# Designing a minibinder against AcuB

The target is the acetoin utilization protein AcuB from a Gammaproteobacteria bacterium, possibly just one domain of it.

Target sequence: MGIAEVSGNWNSRSIVCFEAFIRSLFENRESNVVSVDEIMTSGLFTLGPEDSMVAVYELMYNKNIRHVPIVSAEGGLIGIVSHRDLLSATPVSSESKSNIYSNTTTSEIMRTGVETISPSSNARLAAMTLERMKIGCLPVVENSQLVGIITSSDFIATAINLMEQIEFSEDTF

Starting binder, 64 residues: SKKEKFIEIAENLIEFFKDEGNPPYAEEAKALLEQLKGGEPSKEELKEIHEQLKDLFKALLALQ

The site is largely helical, with hydrophobic target residues such as Phe18, Phe21, Ile156, Ile160 and Met163 bordered by polar ones such as Ser24, Glu27 and Glu164. The binder meets it mainly with helices 1 and 3.

All structures and binding effects here are computed, not measured. Each variant is compared with the parent sequence, meaning the best design so far. Mutations are always in the binder, and the residues they contact belong to the target.

## 1. K54I

Binder Lys54, in helix 3, lies against target Met163 and Glu164. What does isoleucine do there?

Result: Predicted affinity increases, and K54I is carried forward. Ile54 keeps the same neighbours, although binder Glu20 loses its hydrogen bond to target Trp10. A branched hydrocarbon probably suits the methionine better than a flexible, charged side chain.

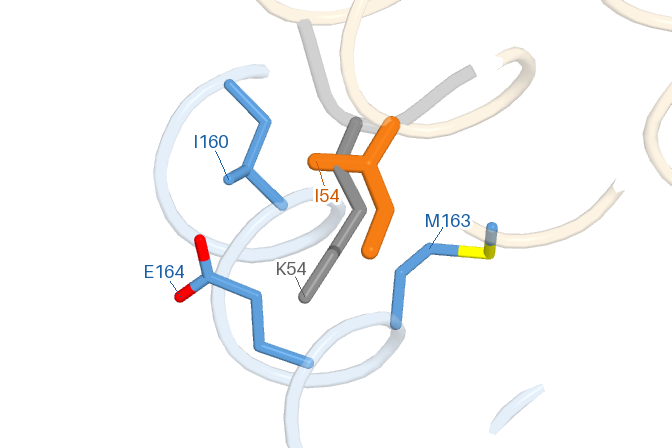
K54I beside target Met163 and Glu164, with the old side chain gray, the new one orange and target residues blue. Throughout, dashed lines are the polar contacts of just the one model drawn; the text follows the consensus of the predictions, so the two can differ.

## 2. F57L + L61Y

In helix 3, Phe57 contacts target Phe18, Phe21, Ile160 and Met163, while Leu61 contacts Ser153, Ile156 and Ile160. What if the aromatic ring and the leucine trade places?

Result: The variant ranks better and becomes the parent sequence. Leu57 retains Phe18 and Ile160, and Tyr61 covers Ser153, Ile156 and Ala157. The helix may sit more comfortably, but neither mutation can be credited alone.

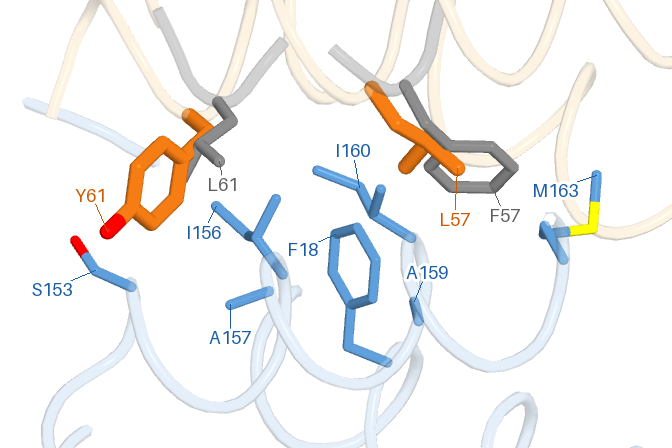
F57L + L61Y with target Phe18, Ser153, Ile156, Ala157 and Ile160.

## 3. K58R

Lys58, in helix 3, rests on target Ile160 and forms a salt bridge with Glu164. How does arginine compare?

Result: Computed binding is essentially unchanged, so lysine stays. Arginine makes both interactions, suggesting that either long, positive side chain serves.

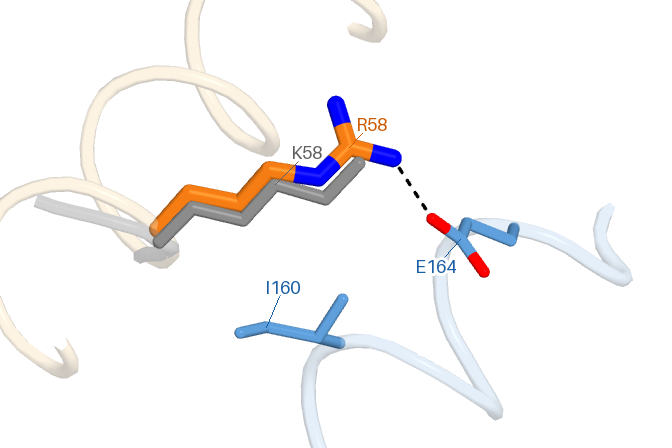
K58R with target Ile160 and Glu164.

## 4. I9T + F16N + L53K

In helix 1, Ile9 touches target Phe21, and Phe16 touches Trp10, Ser14 and Phe18. Leu53, in helix 3, meets Met163. What happens when all three become polar?

Result: Predicted affinity decreases sharply, and the binder cannot be placed reliably. Stripping away so much hydrophobic surface is the likely cause, though the individual shares are unknown.

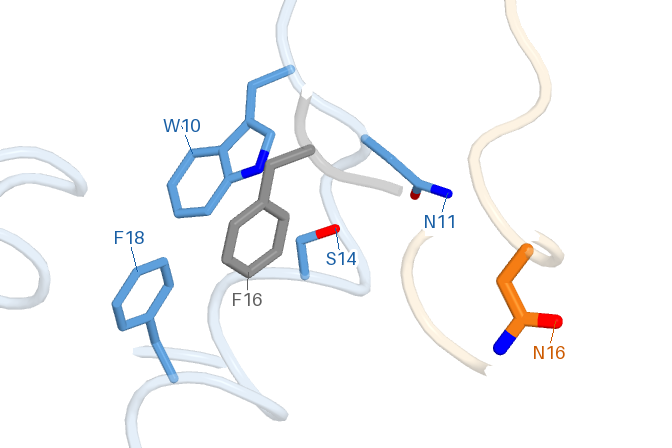
F16N, overlaid on the parent's pose, with target Trp10, Ser14 and Phe18.

## 5. N12I + L36M + Y61K

Asn12, in helix 1, only grazes target Cys17, and Leu36, in helix 2, has no stable target partner. Tyr61 covers Ser153, Ile156 and Ala157. How do these three mutations fare together?

Result: Computed binding goes up, and all three enter the parent sequence. Ile12 nestles against Cys17, Phe18 and Phe21, Lys61 lies along Ile156, Ala157 and Ile160, and Met36 remains off the interface. Binder Lys5 also gains hydrogen bonds to target Ser24. The added hydrophobic packing at position 12 is a plausible explanation, but it is not tested alone.

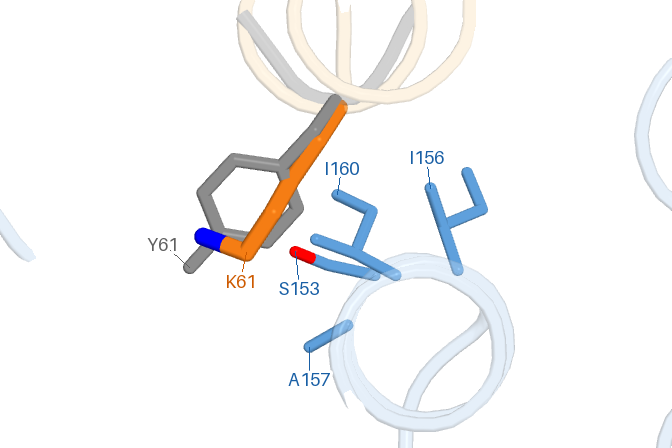
Y61K with target Ser153, Ile156, Ala157 and Ile160.

## 6. L60Y

Leu60, in helix 3, sits against target Phe18 and Ile156. What is the effect of tyrosine?

Result: The predicted effect is strongly negative, and leucine stays. Tyr60 keeps Ile156 but loses Phe18, and binder Lys5 loses a hydrogen bond to target Ser24. The rigid ring may be too bulky for this space.

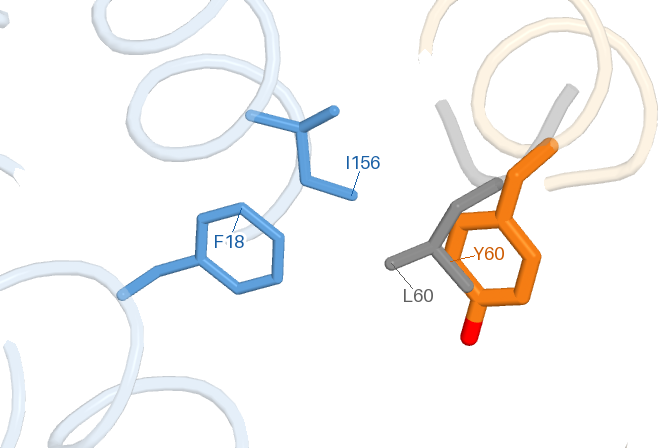
L60Y with target Phe18 and Ile156.

## 7. L60K

How does lysine behave in place of Leu60, against the same Phe18 and Ile156?

Result: It is inferior by the score and is dropped. Lys60 still reaches both residues, so the likely cost is a charge in hydrophobic surroundings. Flexibility may explain why it loses less than tyrosine.

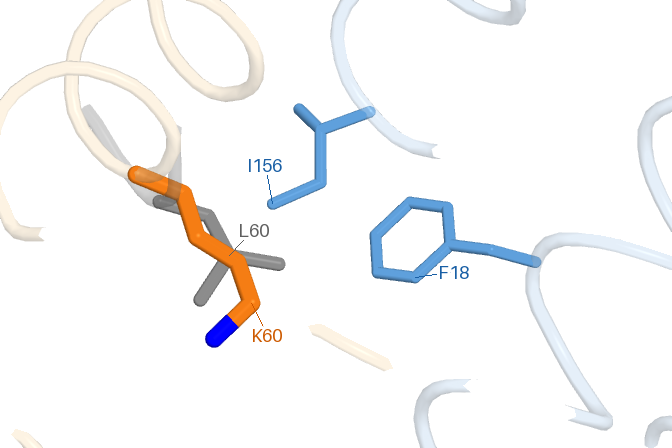
L60K with target Phe18 and Ile156.

## 8. K5L + L57S

Lys5, in helix 1, hydrogen-bonds to target Ser24, touches Leu25 and forms a salt bridge with Glu27. Leu57 contacts Phe18 and Ile160. What follows from exchanging both?

Result: Computed binding goes down steeply. The binder shifts, Leu5 moves to Ile166, and Ser57 only brushes Ile156 and Ile160. Losing the polar anchor, the central hydrophobic packing or both could be responsible.

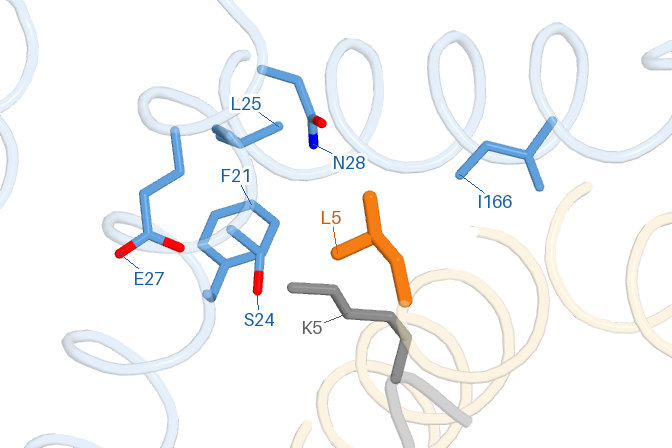
K5L with target Ser24, Leu25, Glu27 and Ile166.

## 9. F6M + L60A + K61R

Phe6, in helix 1, contacts target Met163 and Ile166. Leu60 meets Phe18 and Ile156, and Lys61 spans Ile156, Ala157 and Ile160. What does this combination do?

Result: It ranks about level, and the parent sequence stands. Met6 and Ala60 make only faint contact, while Arg61 keeps lysine's partners and adds a hydrogen bond to Ser153. Gains may offset losses, or position 60 may simply tolerate shrinking better than added bulk.

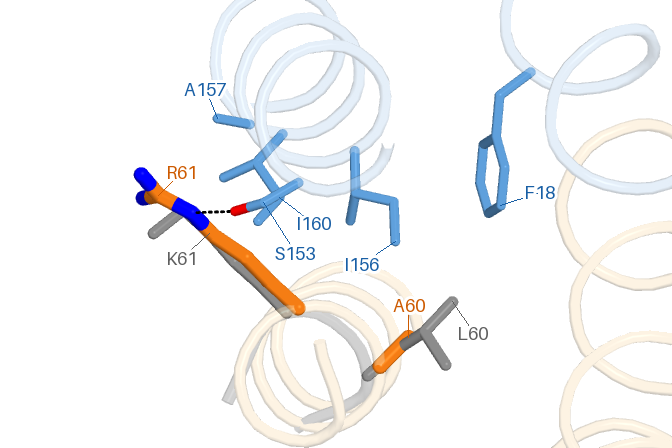
K61R + L60A with target Phe18, Ser153, Ile156 and Ile160.

## 10. I9L + K58D + Q64R

Ile9 contacts target Phe18 and Phe21, and Lys58 pairs with Glu164. Terminal Gln64 hydrogen-bonds to Ser152 and touches Ser153 and Ile156. Where do these mutations lead?

Result: The variant ranks much worse, with a shifted pose. Leu9 meets Phe21 and Met163, Asp58 has no lasting partner, and Arg64 merely skims Arg66 and Ser153. Repulsion between Asp58 and target Glu164 may contribute.

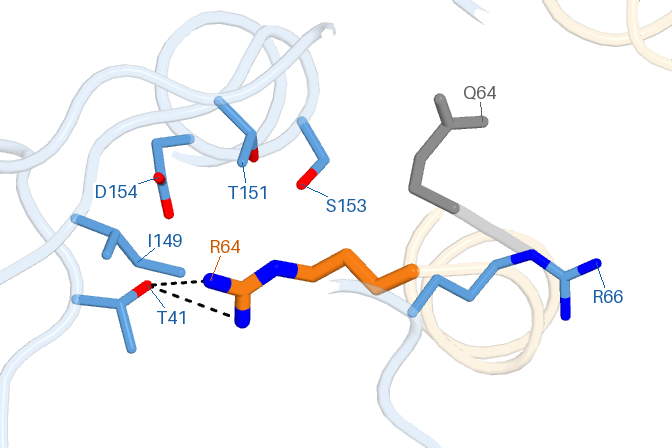
Q64R, with parent and variant superimposed, near target Arg66 and Ser153.

## 11. K2D + L60F

Lys2, early in helix 1, touches target Ile166, and Leu60 touches Phe18 and Ile156. How do aspartate and phenylalanine compare?

Result: Predicted affinity decreases greatly. The binder slides, Asp2 meets Ile166 and Thr172, and Phe60 makes no consistent target contact. This echoes L60Y and suggests that rings fit poorly here, though K2D may share the blame.

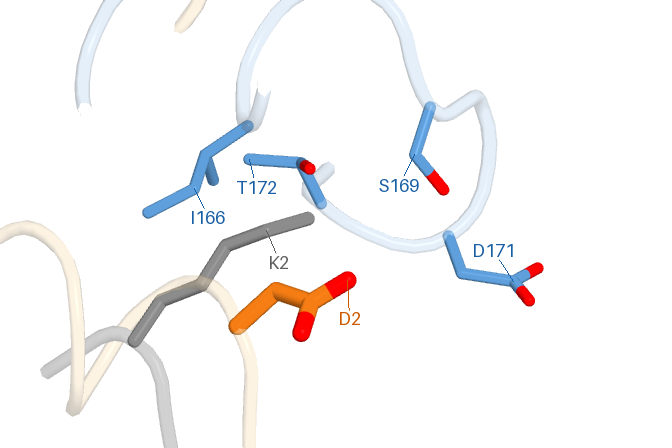
K2D with target Ile166 and Thr172.

## 12. E20K + I54K + K61Y

Glu20, in helix 1, has no stable partner. Ile54 contacts target Met163 and Glu164, and Lys61 contacts Ile156, Ala157 and Ile160. What if Glu20 reverses charge while the others return to earlier residues?

Result: The variant is far inferior by the score and docks differently. Lys20 pairs with Glu131, Lys54 pairs with Glu167, and Tyr61 meets Ser153, Ile156 and Ala157. The new salt bridges apparently fail to make up for the old arrangement, and undoing K54I probably contributes.

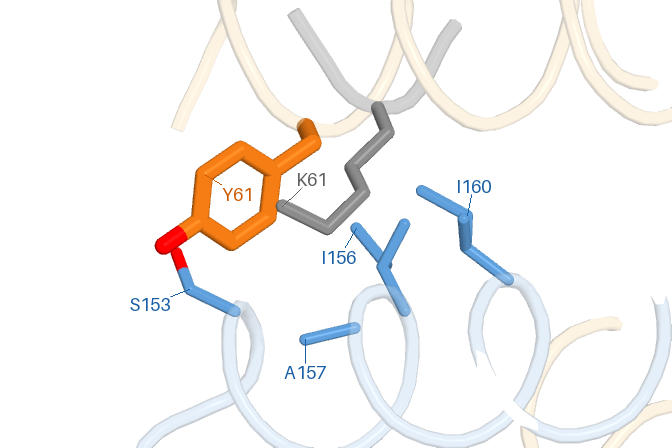
K61Y with target Ser153, Ile156, Ala157 and Ile160.

## 13. D19W + I54N + K61Q

Asp19, in helix 1, grazes target Trp10. Ile54 lies on Met163 and Glu164, and Lys61 along Ile156, Ala157 and Ile160. What do a tryptophan and two amides bring?

Result: Computed binding goes down heavily. In a different pose, Trp19 finds Ala127 and Glu131, Asn54 hardly reaches Ile160, and Gln61 loses steady contact. Weaker helix 3 packing may let the binder settle elsewhere.

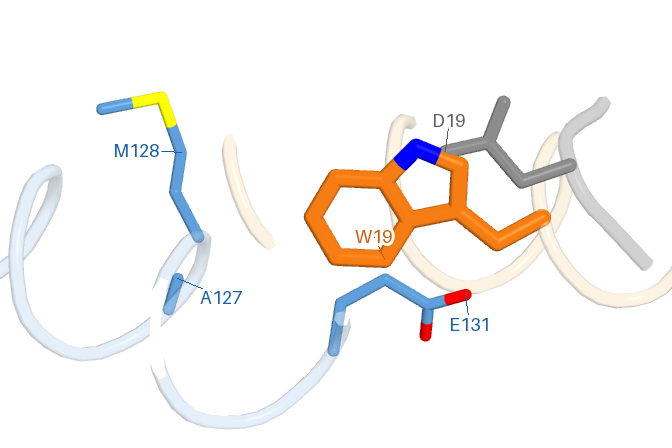
D19W, with parent and variant superimposed, near target Ala127 and Glu131.

## 14. E20P + A26K + K61H

Neither Glu20 nor Ala26, in helix 2, holds the target, whereas Lys61 contacts Ile156, Ala157 and Ile160. How does this set perform?

Result: The predicted effect is large and negative. Pro20 and Lys26 remain off the target, and His61 hydrogen-bonds to Ser153 while retaining Ile156 and Ile160. The pose shifts, and binder Lys5 lets go of target Ser24. The mutated residues' contacts do not explain the loss, but proline may distort helix 1.

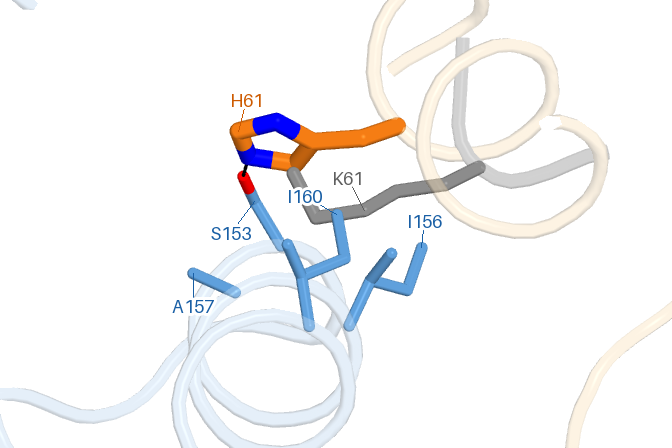
K61H with target Ser153, Ile156 and Ile160.

## 15. K5W + H50F + K58Y

Lys5 engages target Ser24, Leu25 and Glu27. His50, in helix 3, hydrogen-bonds to the Met163 backbone, and Lys58 pairs with Glu164. What if all three become large aromatics?

Result: The variant ranks worse and shifts position. Trp5 contacts Leu25 and Ile166, Phe50 contacts Met163 and Phe173, and Tyr58 rests on Ile160 and hydrogen-bonds to Glu164. The new packing seems not to repay the lost salt bridges and hydrogen bonds.

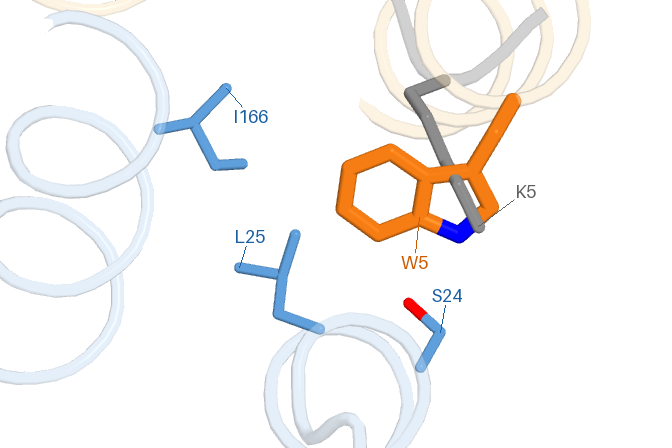
K5W, with parent and variant superimposed, near target Ser24, Leu25 and Ile166.

## 16. L53E

Leu53 leans on target Met163. What does glutamate do in its place?

Result: Predicted affinity decreases markedly, and the binder adopts another pose, although Glu53 still touches Met163. Burying a charge probably upsets the interface or the binder's own core, which also fits the variant containing L53K.

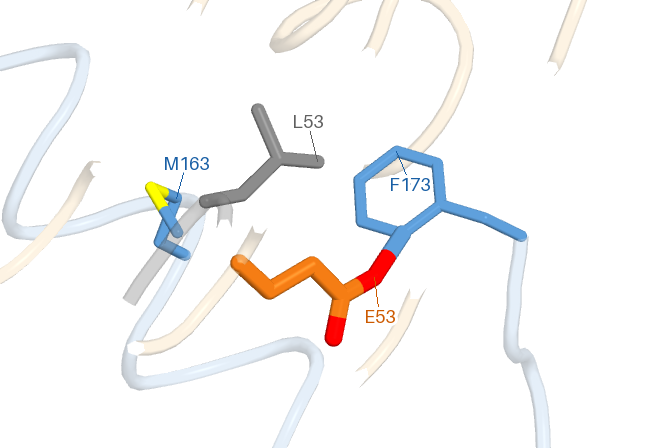
L53E, with parent and variant superimposed, near target Met163 and Phe173.

## 17. L57E + K58A

Leu57 contacts target Phe18 and Ile160, and Lys58 contacts Ile160 and Glu164. How do glutamate and alanine fare?

Result: The pair ranks far worse and docks another way. Glu57 lies against Ile156, Ala157 and Ile160, while Ala58 holds nothing steadily. A charge on hydrophobic surface and a missing salt bridge are both plausible costs.

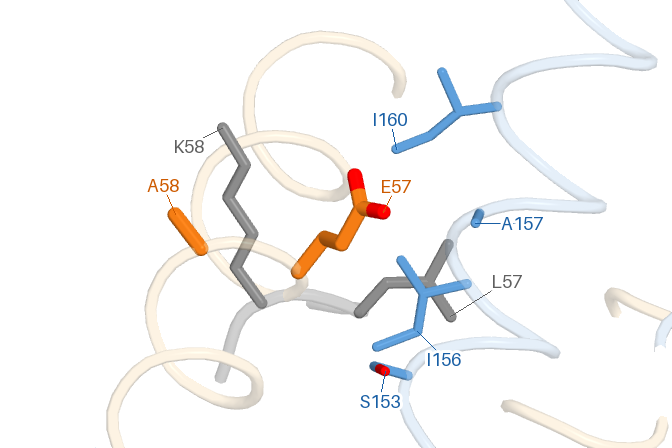
L57E + K58A, with parent and variant superimposed, near target Ile156, Ala157 and Ile160.

## 18. F16M

Phe16 contacts target Ser14 and Phe18. What changes with methionine?

Result: Computed binding holds about steady, and phenylalanine stays. Met16 keeps both partners, suggesting that an aromatic ring is not essential here.

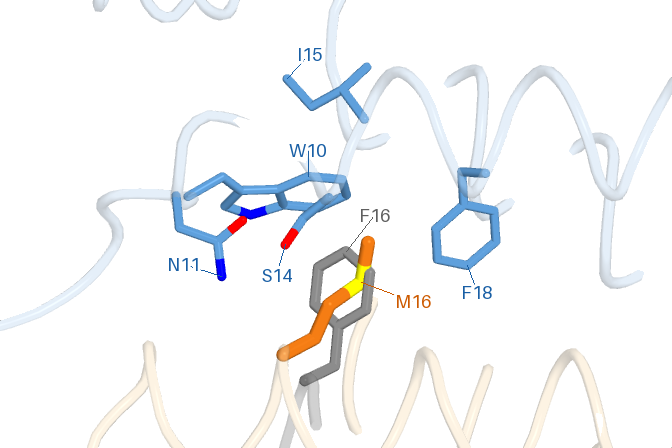
F16M with target Ser14 and Phe18.

## 19. D19M

Asp19 sits at the edge of the interface, just reaching target Trp10. What does methionine do there?

Result: The predicted effect is neutral, so aspartate remains. Met19 does pack against Trp10, but this peripheral contact seems to add little.

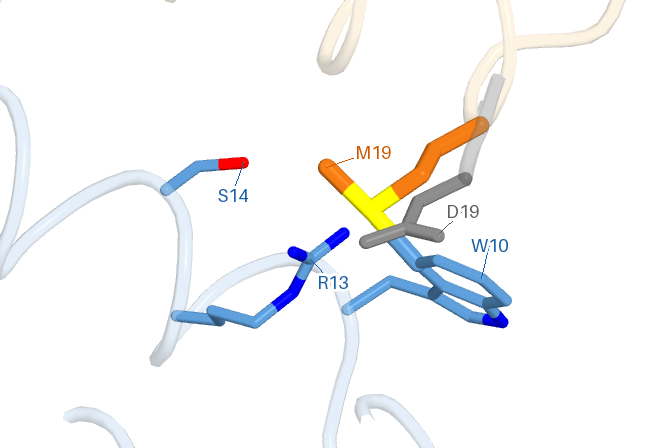
D19M with target Trp10, Arg13 and Ser14.

## The final design

The best design is variant 5, which differs from the start by N12I + L36M + K54I + F57L + L61K. It ranks far better than the starting binder, and its interface is predicted with confidence.

Final sequence: SKKEKFIEIAEILIEFFKDEGNPPYAEEAKALLEQMKGGEPSKEELKEIHEQLIDLLKALKALQ

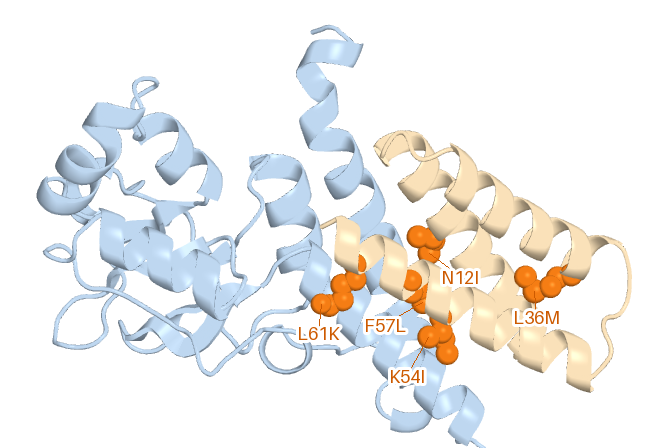
The final complex, with the target pale blue, the binder pale orange and side chains that differ from the start as orange spheres.

## What this target wants from a binder

The predictions favor a hydrophobic centre. Binder Ile9, Ile12 and Phe16 cover the target helix bearing Phe18 and Phe21, with methionine also acceptable at 16. Binder Leu53, Ile54, Leu57 and Leu60 supply aliphatic packing against target Met163, Ile160, Phe18 and Ile156.

At the rim, they favor Lys5 facing target Ser24 and Glu27, lysine or arginine at 58 facing Glu164, and a long side chain such as lysine at 61. The best design also keeps hydrogen bonds from binder His50 and Gln64 to the target. Much of this evidence comes from combined mutations, so individual contributions are uncertain.

The predictions most clearly disfavor glutamate at 53 and tyrosine or lysine at 60. Combined variants also argue against phenylalanine at 60, polar residues at 54 or 57, and removing the positive charges at 5 and 58. Extra contacts alone do not ensure better computed binding, and every variant that moves the binder from its pose ranks worse.